Recognition of an archaeal HIT domain protein by a minibinder

A methionine, flexible and nonpolar, lies among glutamate and glutamine side chains on a helix of the target, an archaeal HIT domain-containing protein. This helix and a neighbouring strand form the site for a 64-residue minibinder. All structures and binding outcomes described here are computed, not measured.

Target sequence: MSSNTVFEKIINREIPGFFLFENKDCIAILDVFPLRDGHTLVIPTKPHTHIQDMTSNELKELMIGVKQAQEMLGQYFDTEDFTVAIHDGPLAGQEIPHVHIHVIPRQQGDGGGSLPLMWPNRERFTSPPLKSLEALHESLTKT

Starting binder sequence: MEEIDFRKRKAYKRIMRYVREYVSEGEPIIYYLNETVNGIKYHVEVKAKRKNGKVYLKAWQKEL

Co-folded model of the target and the binder:
Amino acid sequence: MSSNTVFEKIINREIPGFFLFENKDCIAILDVFPLRDGHTLVIPTKPHTHIQDMTSNELKELMIGVKQAQEMLGQYFDTEDFTVAIHDGPLAGQEIPHVHIHVIPRQQGDGGGSLPLMWPNRERFTSPPLKSLEALHESLTKT
Amino acid sequence: MEEIDFRKRKAYKRIMRYVREYVSEGEPIIYYLNETVNGIKYHVEVKAKRKNGKVYLKAWQKEL
């Protein structure tokens, strides 16, 4: 047997967590190294490293968990706006090999940014030539 | 933990709405709350499920 992830240990009460809710399919806990007040993790109870490894039902229940977390956080922080993000795999910055969705309540002046800040030199990634996009599109969609 | 009558708590209507809106038929969920009642802080756990359109709820507390 492989060792349990830290999230499995929290689910099994081997180490503490700050739960908002739990059911058989997912949990919602506060991140203990939050980027913002209320930074929450919504986590499937069955460990998968990538979202593509999850079943349709597991994905459905996970996203319902995200919605519920947004409702609870939105009432507390008086906001409708969230950053919802997944670092899906180690190259995307996943540090624990267990899917977790970040739910971060956003507020005016909170100092956070949006997706382009993950690529701070994005000027080098200006719009490619139309023929390059057409070629990529054809390659991705050809049967 | 001590069983309580959650219908008397401020969060009751909010939790009932969450269960009706977000919880699949027949699947239990546990909510974790902190409440202050008469100056005393409590950890509260609320176990709920929806069955045949009705919400069933039990709750327990422990003084913090």
């Amino acid at each position: 047997m492989s060792s349990n992830t830290v999230f499995e240990k929290i689910i099994n009460r081997e180490i503490p967590g700050f739960f908002l809710f739990e059911n058989k399919d997912c949990i919602a806990i506060l991140d203990v190294f939050p980027l913002r007040d209320g930074h929450t993790l919504v986590i499937p109870t069955k460990p998968h490293t990538h979202i593509q490894d999850m079943t349709s039902n597991e994905l459905k229940e996970l996203m319902i968990g995200v919605k519920q977390a947004q409702e609870m956080l939105g009432q507390y922080f008086d906001t409708e706006d969230f950053t919802v993000a997944i670092h899906d795999g180690p190259l995307a910055g996943q540090e624990i090999p267990h899917v977790h969705i970040h739910v971060i309540p956003r507020q005016q002046g909170d100092g956070g940014g949006s997706l382009p800040l993950m690529w701070p030199n994005r000027e080098r990634f200006t719009s490619p030539p139309l023929k390059s996009l057409e070629a990529l599109h054809e390659s991705l969609t050809k049967t | 933990m001590e069983e309580i009558d959650f219908r008397k708590r401020k969060a009751y209507k909010r939790i009932m709405r969450y269960v009706r809106e977000y919880v699949s038929e027949g699947e239990p969920i546990i909510y974790y709350l902190n409440e202050t009642v008469n100056g005393i802080k409590y950890h509260v756990e609320v176990k709920a499920k929806r069955k045949n359109g009705k919400v069933y709820l039990k709750a327990w507390q422990k003084e913090l």

At the start, the binder's first helix sets Arg17, Tyr18 and Tyr22 around target Glu71, with Tyr18 also reaching the methionine, Met72. The binder's first strand pairs with the target's, through backbone hydrogen bonds from Ile30 and Tyr32 to target Glu22 and Leu20. Each trial modifies the incumbent, the best design so far.

The first trial combines Arg14→Gln in the binder's helix with Tyr31→His in its strand, and the predicted interaction is far weaker. Arg14 only grazes target Gln75, whereas Tyr31 lies against target Phe21 and hydrogen-bonds to Gln68. Losing the tyrosine is the likelier cause, but the variant cannot be placed reliably on the target, and neither replacement is isolated.

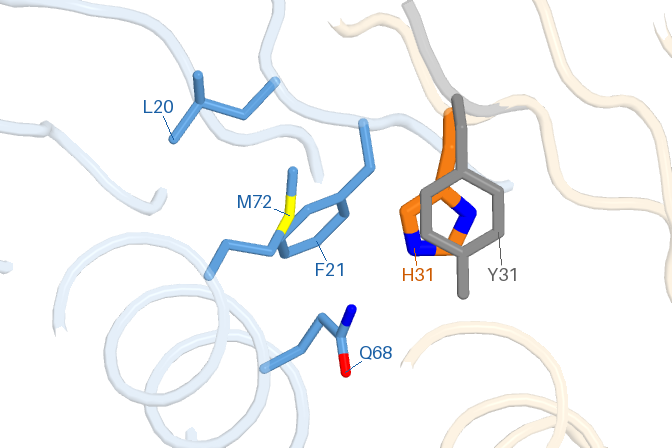
Tyr31→His beside target Leu20, Phe21, Gln68 and Met72, with the old side chain gray, the new one orange and target residues blue. Here and below, any dashes link polar atoms that lie close in one sampled model; only those that persist from model to model count as bonds in the text.

Incorporating Tyr22→His in the helix and Ile29→Lys in the strand is expected to reduce affinity sharply. Tyr22 rests on target Lys67, Gln68 and Glu71, and Ile29 on target Phe21 and Asn23. No convincing complex emerges, perhaps because a smaller ring and a charged chain supply less nonpolar packing.

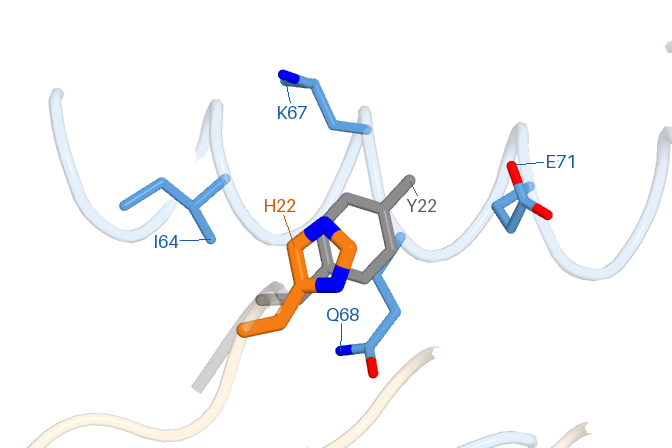
Tyr22→His, overlaid on the incumbent's pose, with target Ile64, Lys67, Gln68 and Glu71.

Introduced into the binder's helix, Tyr18→Leu gives a greatly improved predicted affinity. Leucine keeps the contact with target Met72 while giving up tyrosine's packing on Glu71 and its hydrogen bond to Gln75. A compact aliphatic group plausibly suits methionine better than a bulky phenol does. Nearby, binder Arg14 settles against target Gln75 and binder Tyr22 gains a hydrogen bond to target Lys67, although target Glu71 loses its salt bridge with binder Arg17 and now lies near the like charge of binder Glu21. This variant becomes the incumbent.

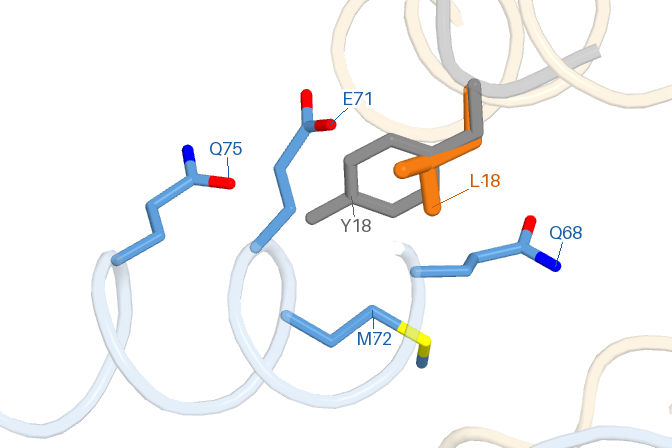
Tyr18→Leu with target Gln68, Glu71, Met72 and Gln75.

For modelled binding, Tyr22→Arg with Ile29→Val is severely detrimental. The incumbent's Tyr22 spans target Ile64, Lys67, Gln68 and Glu71, hydrogen-bonding to both charged residues. Arginine lacks that ring, and valine has less reach toward target Phe21, but without a dependable bound structure either explanation is tentative.

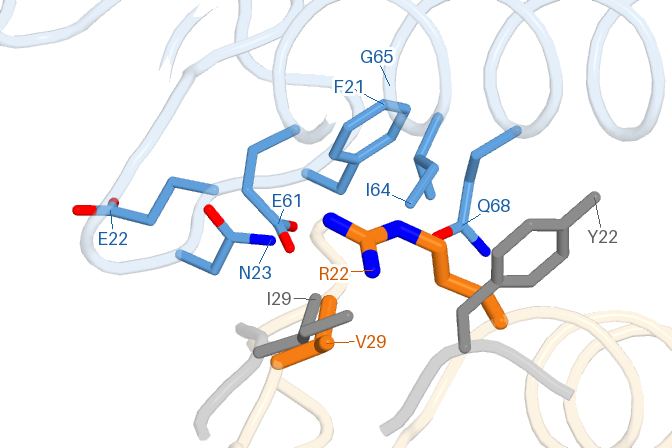
Tyr22→Arg and Ile29→Val near target Phe21, Asn23, Ile64 and Gln68.

The Tyr32→Ile mutant should bind less avidly than the incumbent. Isoleucine preserves the strand's backbone bond to target Leu20 and still touches Phe19, but forfeits hydrogen bonds to target Arg13 and Glu22 and broader packing along the target strand. Strand pairing alone apparently does not replace a long aromatic side chain with a polar tip.

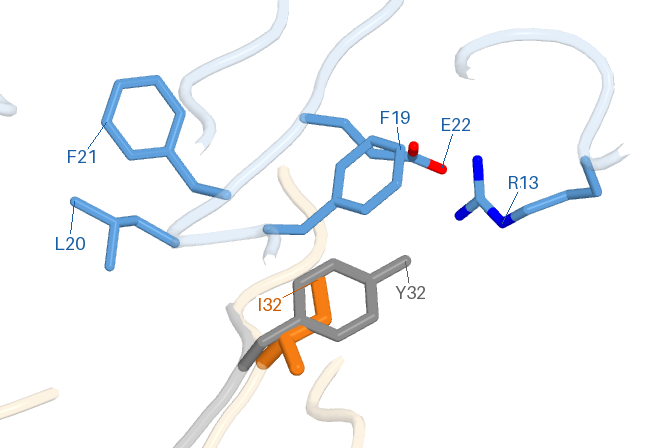
Tyr32→Ile with target Arg13, Phe19, Leu20, Phe21 and Glu22.

Arg14→Phe, together with Ser24→Lys in the loop after the helix, appears beneficial to predicted binding. Phenylalanine retains arginine's contact with target Gln75 and adds Met72, which binder Tyr31 now also meets. Serine has no stable partner in the incumbent, whereas lysine forms a salt bridge with target Glu61. Either the nonpolar cover or the charge pair could account for the gain, and both replacements are carried forward.

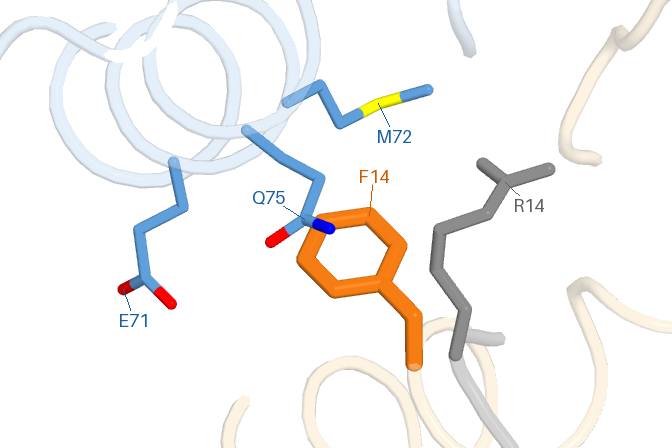
Arg14→Phe with target Glu71, Met72 and Gln75.

Relative to the incumbent, Leu18→Val with Tyr22→Trp makes the computed interaction much weaker. Valine touches target Gln68 instead of Glu71 and Met72. Tryptophan stays on target Ile64 and Gln68 but loses the hydrogen bonds to Lys67 and Glu71. Hydrophobic character alone seems insufficient for this pair of helix positions.

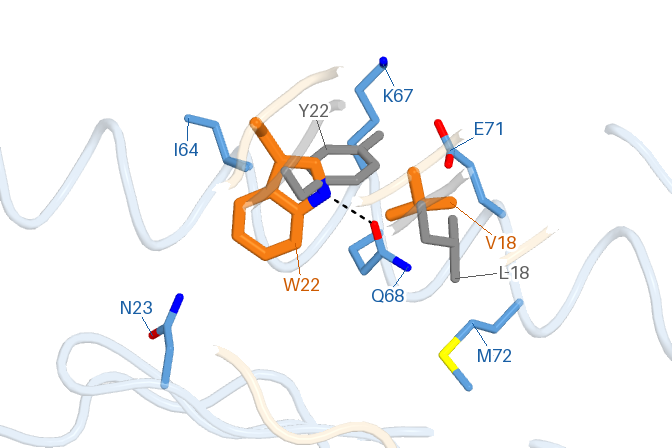
Leu18→Val and Tyr22→Trp with target Ile64, Lys67, Gln68, Glu71 and Met72.

Incorporating Leu18→Ile and Glu21→His into the helix is predicted to lower affinity greatly. Like valine, isoleucine leaves target Glu71 and Met72 for Gln68, which suggests that branching near the backbone directs the side chain differently. Histidine also drops the salt bridge that Glu21 makes with target Lys67, so the cost may be shared.

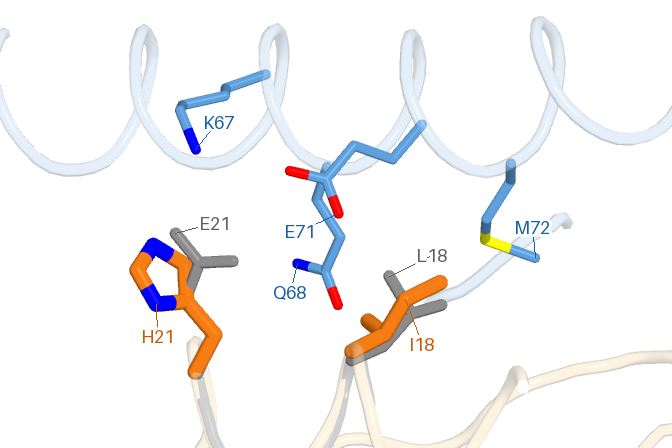
Leu18→Ile and Glu21→His with target Lys67, Gln68, Glu71 and Met72.

Introduced together, Glu21→Lys and Ile30→Thr leave the expected affinity about the same. Reversing the charge trades a salt bridge with target Lys67 for one with Glu71, leaving a like charge nearby in either case. Threonine loses packing on target Glu22 but keeps the backbone hydrogen bond, which may be what matters at that strand position. The incumbent is retained.

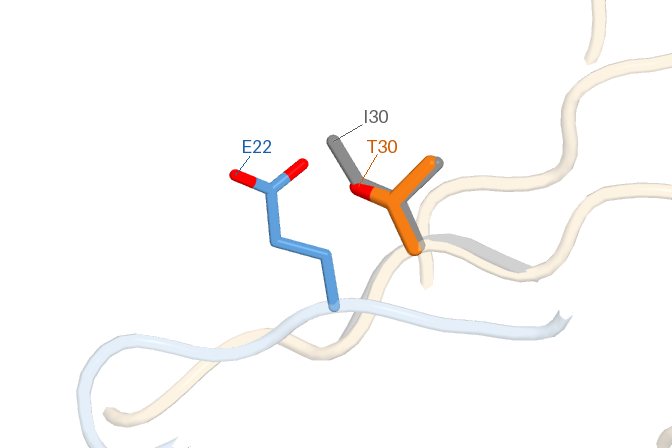
Ile30→Thr beside target Glu22.

For predicted binding, Leu18→Lys with Tyr22→Phe is strongly detrimental. Both new side chains keep the old packing partners, but phenylalanine has no hydroxyl to bond with target Lys67 and Glu71, and lysine brings a charge beside target Met72. Either change in chemistry could be responsible.

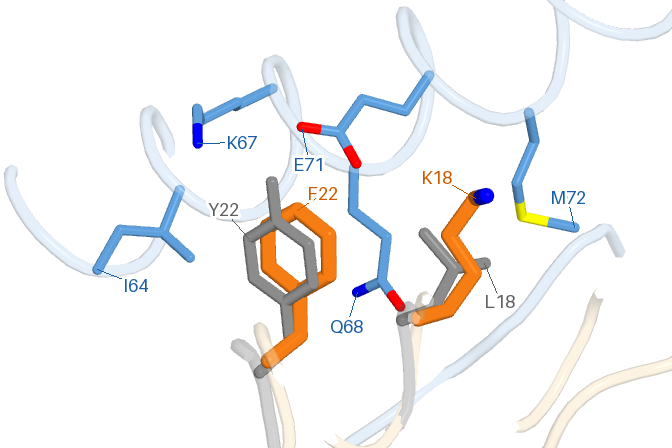
Leu18→Lys and Tyr22→Phe with target Ile64, Lys67, Gln68, Glu71 and Met72.

The Tyr22→Ala mutant is expected to bind far less avidly than the incumbent. Alanine reaches only target Gln68, abandoning Ile64 and the hydrogen bonds to Lys67 and Glu71. A new contact between binder Phe14 and target Glu71 does not compensate. Made alone, this replacement ties the loss to the tyrosine side chain.

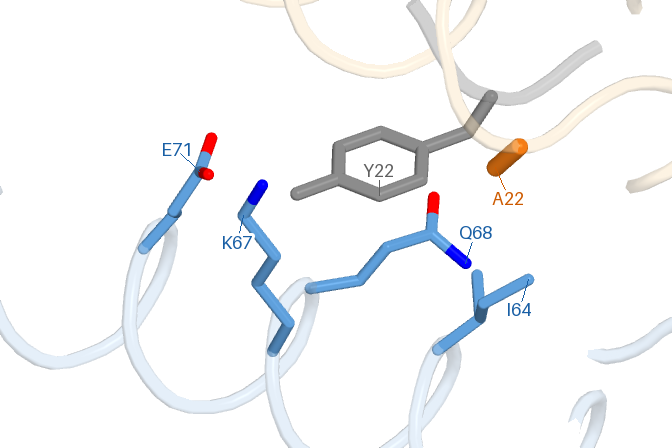
Tyr22→Ala with target Ile64, Lys67, Gln68 and Glu71.

Glu27→Pro in the loop, with Tyr31→Phe, appears highly detrimental to modelled binding. Proline keeps glutamate's contact with target Lys24 and removes a like charge near Asp25. Phenylalanine loses the hydrogen bond to target Gln68 and only brushes Leu20, Phe21, Gln68 and Met72, while binder Ile29 slips off target Phe21. The hydroxyl may help seat the strand, although proline could also distort the loop.

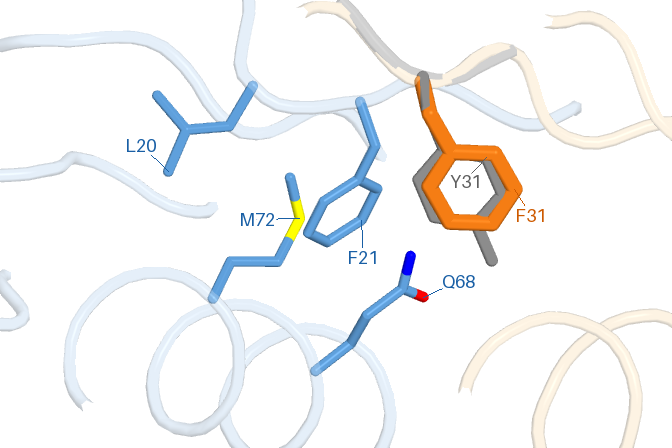
Tyr31→Phe with target Leu20, Phe21, Gln68 and Met72.

Relative to the incumbent, Val19→Ala in the helix with Glu27→Asp makes the predicted interaction stronger. The shorter aspartate stays against target Lys24, hydrogen-bonds to its backbone, and takes over the contact with target Asn23 from binder Ile29. Its charge remains close to target Asp25. Neither valine nor alanine engages the target steadily, so the loop offers the more visible explanation, though an indirect effect of alanine is possible. Both replacements enter the incumbent.

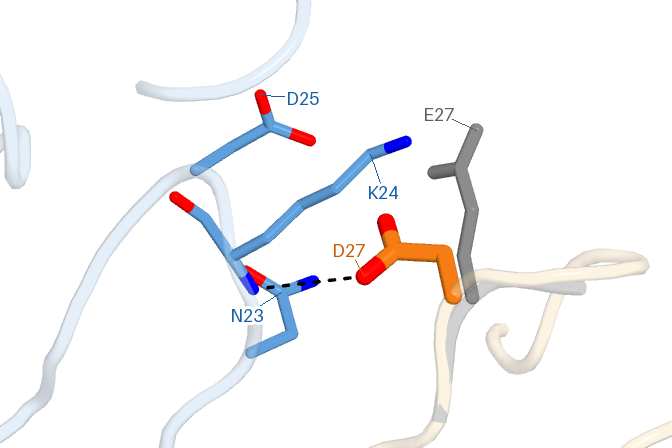
Glu27→Asp with target Asn23, Lys24 and Asp25.

Incorporating Tyr31→Glu is expected to cut affinity drastically, and no trustworthy binding arrangement is found. Tyrosine lies against target Phe21 and Met72 while hydrogen-bonding to Gln68. A carboxylate lacks the ring's broad surface and would probably be costly to strip of water between those nonpolar neighbours.

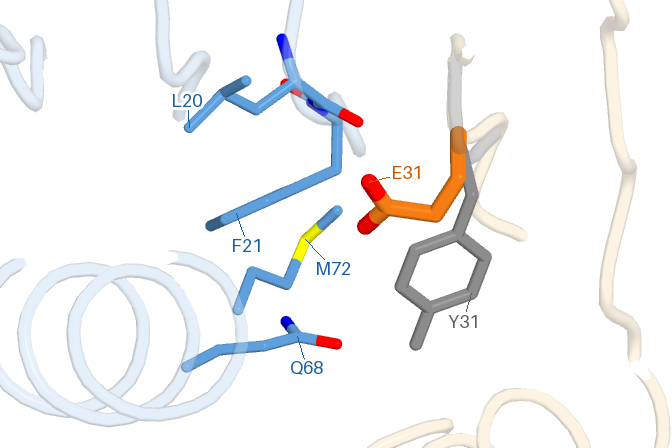
Tyr31→Glu, overlaid on the incumbent's pose, with target Leu20, Phe21, Gln68 and Met72.

Introduced into the strand, Ile29→Arg and Tyr31→Phe give a badly compromised computed affinity. Arginine keeps isoleucine's contact with target Phe21, reaches Asn23 and hydrogen-bonds to Gln68, while phenylalanine retains only target Met72. Supplying the glutamine with another partner thus fails to rescue the design. The missing hydroxyl is again a suspect, though it is not tested alone.

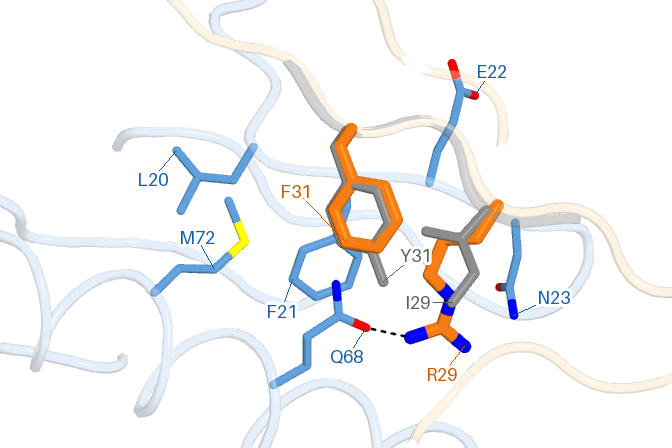
Ile29→Arg and Tyr31→Phe with target Phe21, Asn23, Gln68 and Met72.

For binding to the target, Leu18→Phe with Tyr22→Leu is predicted to be very detrimental. Phenylalanine meets target Glu71 and Met72 just as Leu18 does, so its contacts reveal no defect. Leu22 holds on to target Ile64 and Gln68 but cannot reproduce tyrosine's hydrogen bonds, which probably explains part of the loss.

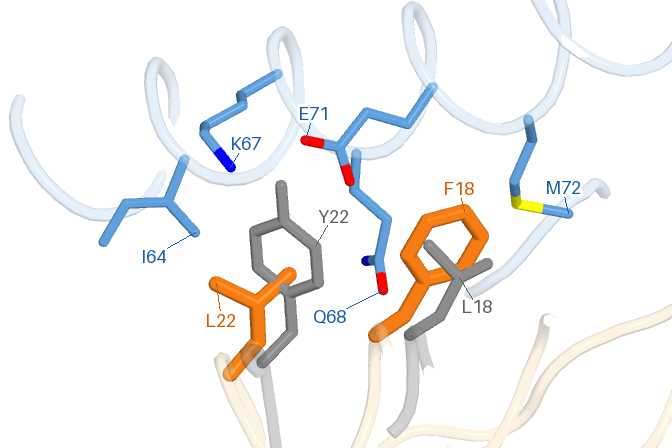
Leu18→Phe and Tyr22→Leu with target Ile64, Lys67, Gln68, Glu71 and Met72.

The mutant bearing Arg17→Lys and Asp27→Glu is expected to bind about as avidly as the incumbent, which stays in place. Lysine loses arginine's salt bridge with target Glu71, and glutamate gives up target Asn23 and the bond to the backbone of target Lys24. The contacts do not explain this tolerance, which cautions against crediting the earlier gain to Asp27 alone.

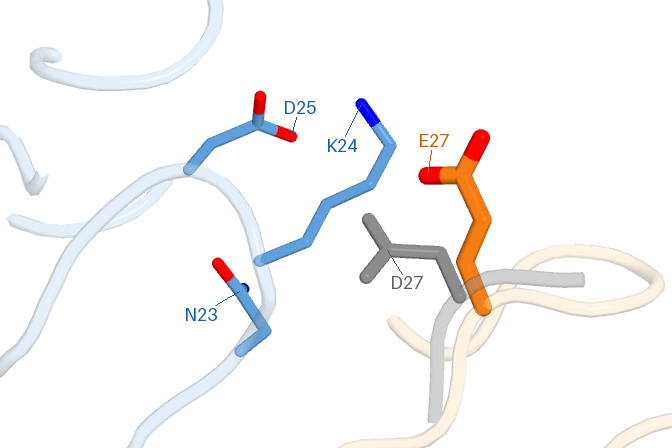
Asp27→Glu with target Asn23, Lys24 and Asp25.

Tyr22→Leu by itself appears detrimental to predicted binding. Leucine lies on target Ile64, Lys67 and Gln68 without tyrosine's hydrogen bonds, and binder Leu18 loses touch with target Met72. The penalty is milder than with alanine, suggesting that nonpolar bulk does part of tyrosine's job. It is also milder than when Leu18→Phe accompanies it, implying that the ring at binder position 18 adds a cost in that pair.

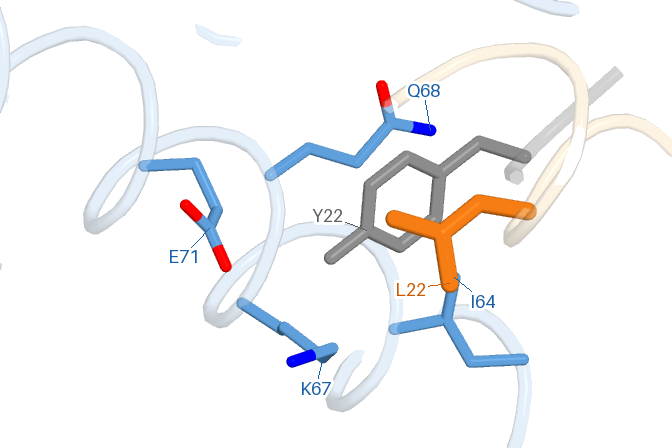
Tyr22→Leu with target Ile64, Lys67, Gln68 and Glu71.

The best design of the series carries Arg14→Phe, Tyr18→Leu, Val19→Ala, Ser24→Lys and Glu27→Asp. Its interface is modelled with confidence, and it is predicted to bind far better than the starting design.

Final binder sequence: MEEIDFRKRKAYKFIMRLAREYVKEGDPIIYYLNETVNGIKYHVEVKAKRKNGKVYLKAWQKEL

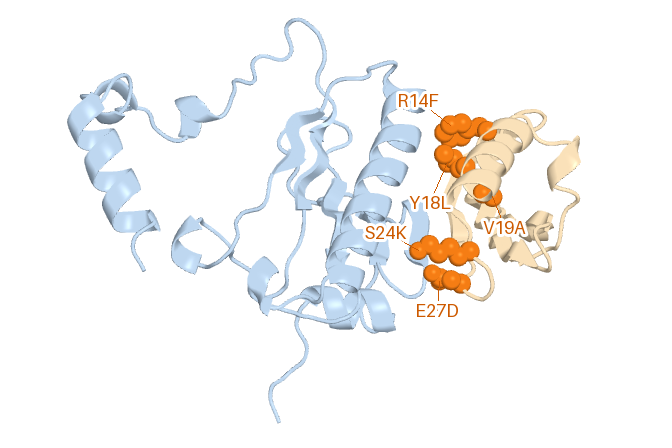
The final complex, with the target pale blue, the binder pale orange and side chains that differ from the start as orange spheres.

The predictions favor a binder that covers target Met72 with nonpolar surface and meets the surrounding polar residues with tyrosines. Leucine is preferred at binder position 18, where it gives a large gain on its own. Tyrosine is preferred at binder positions 22, 31 and 32, combining packing with hydrogen bonds: the first to target Lys67 and Glu71, the second to Gln68, and the third to Arg13 and Glu22. Backbone pairing through binder positions 30 and 32 aligns the strand, with Ile29 against target Phe21.

Around this core, binder Phe14 with Lys24, and Ala19 with Asp27, are favored as pairs, while positions 17, 21, 27 and 30 tolerate some variation. The predictions disfavor removing any of the three interface tyrosines, or placing a negative charge at binder position 31. They also weigh against aromatic, β-branched or positively charged residues at position 18 and positive charge at position 29, although, apart from tyrosine at 18, that evidence comes from combined replacements.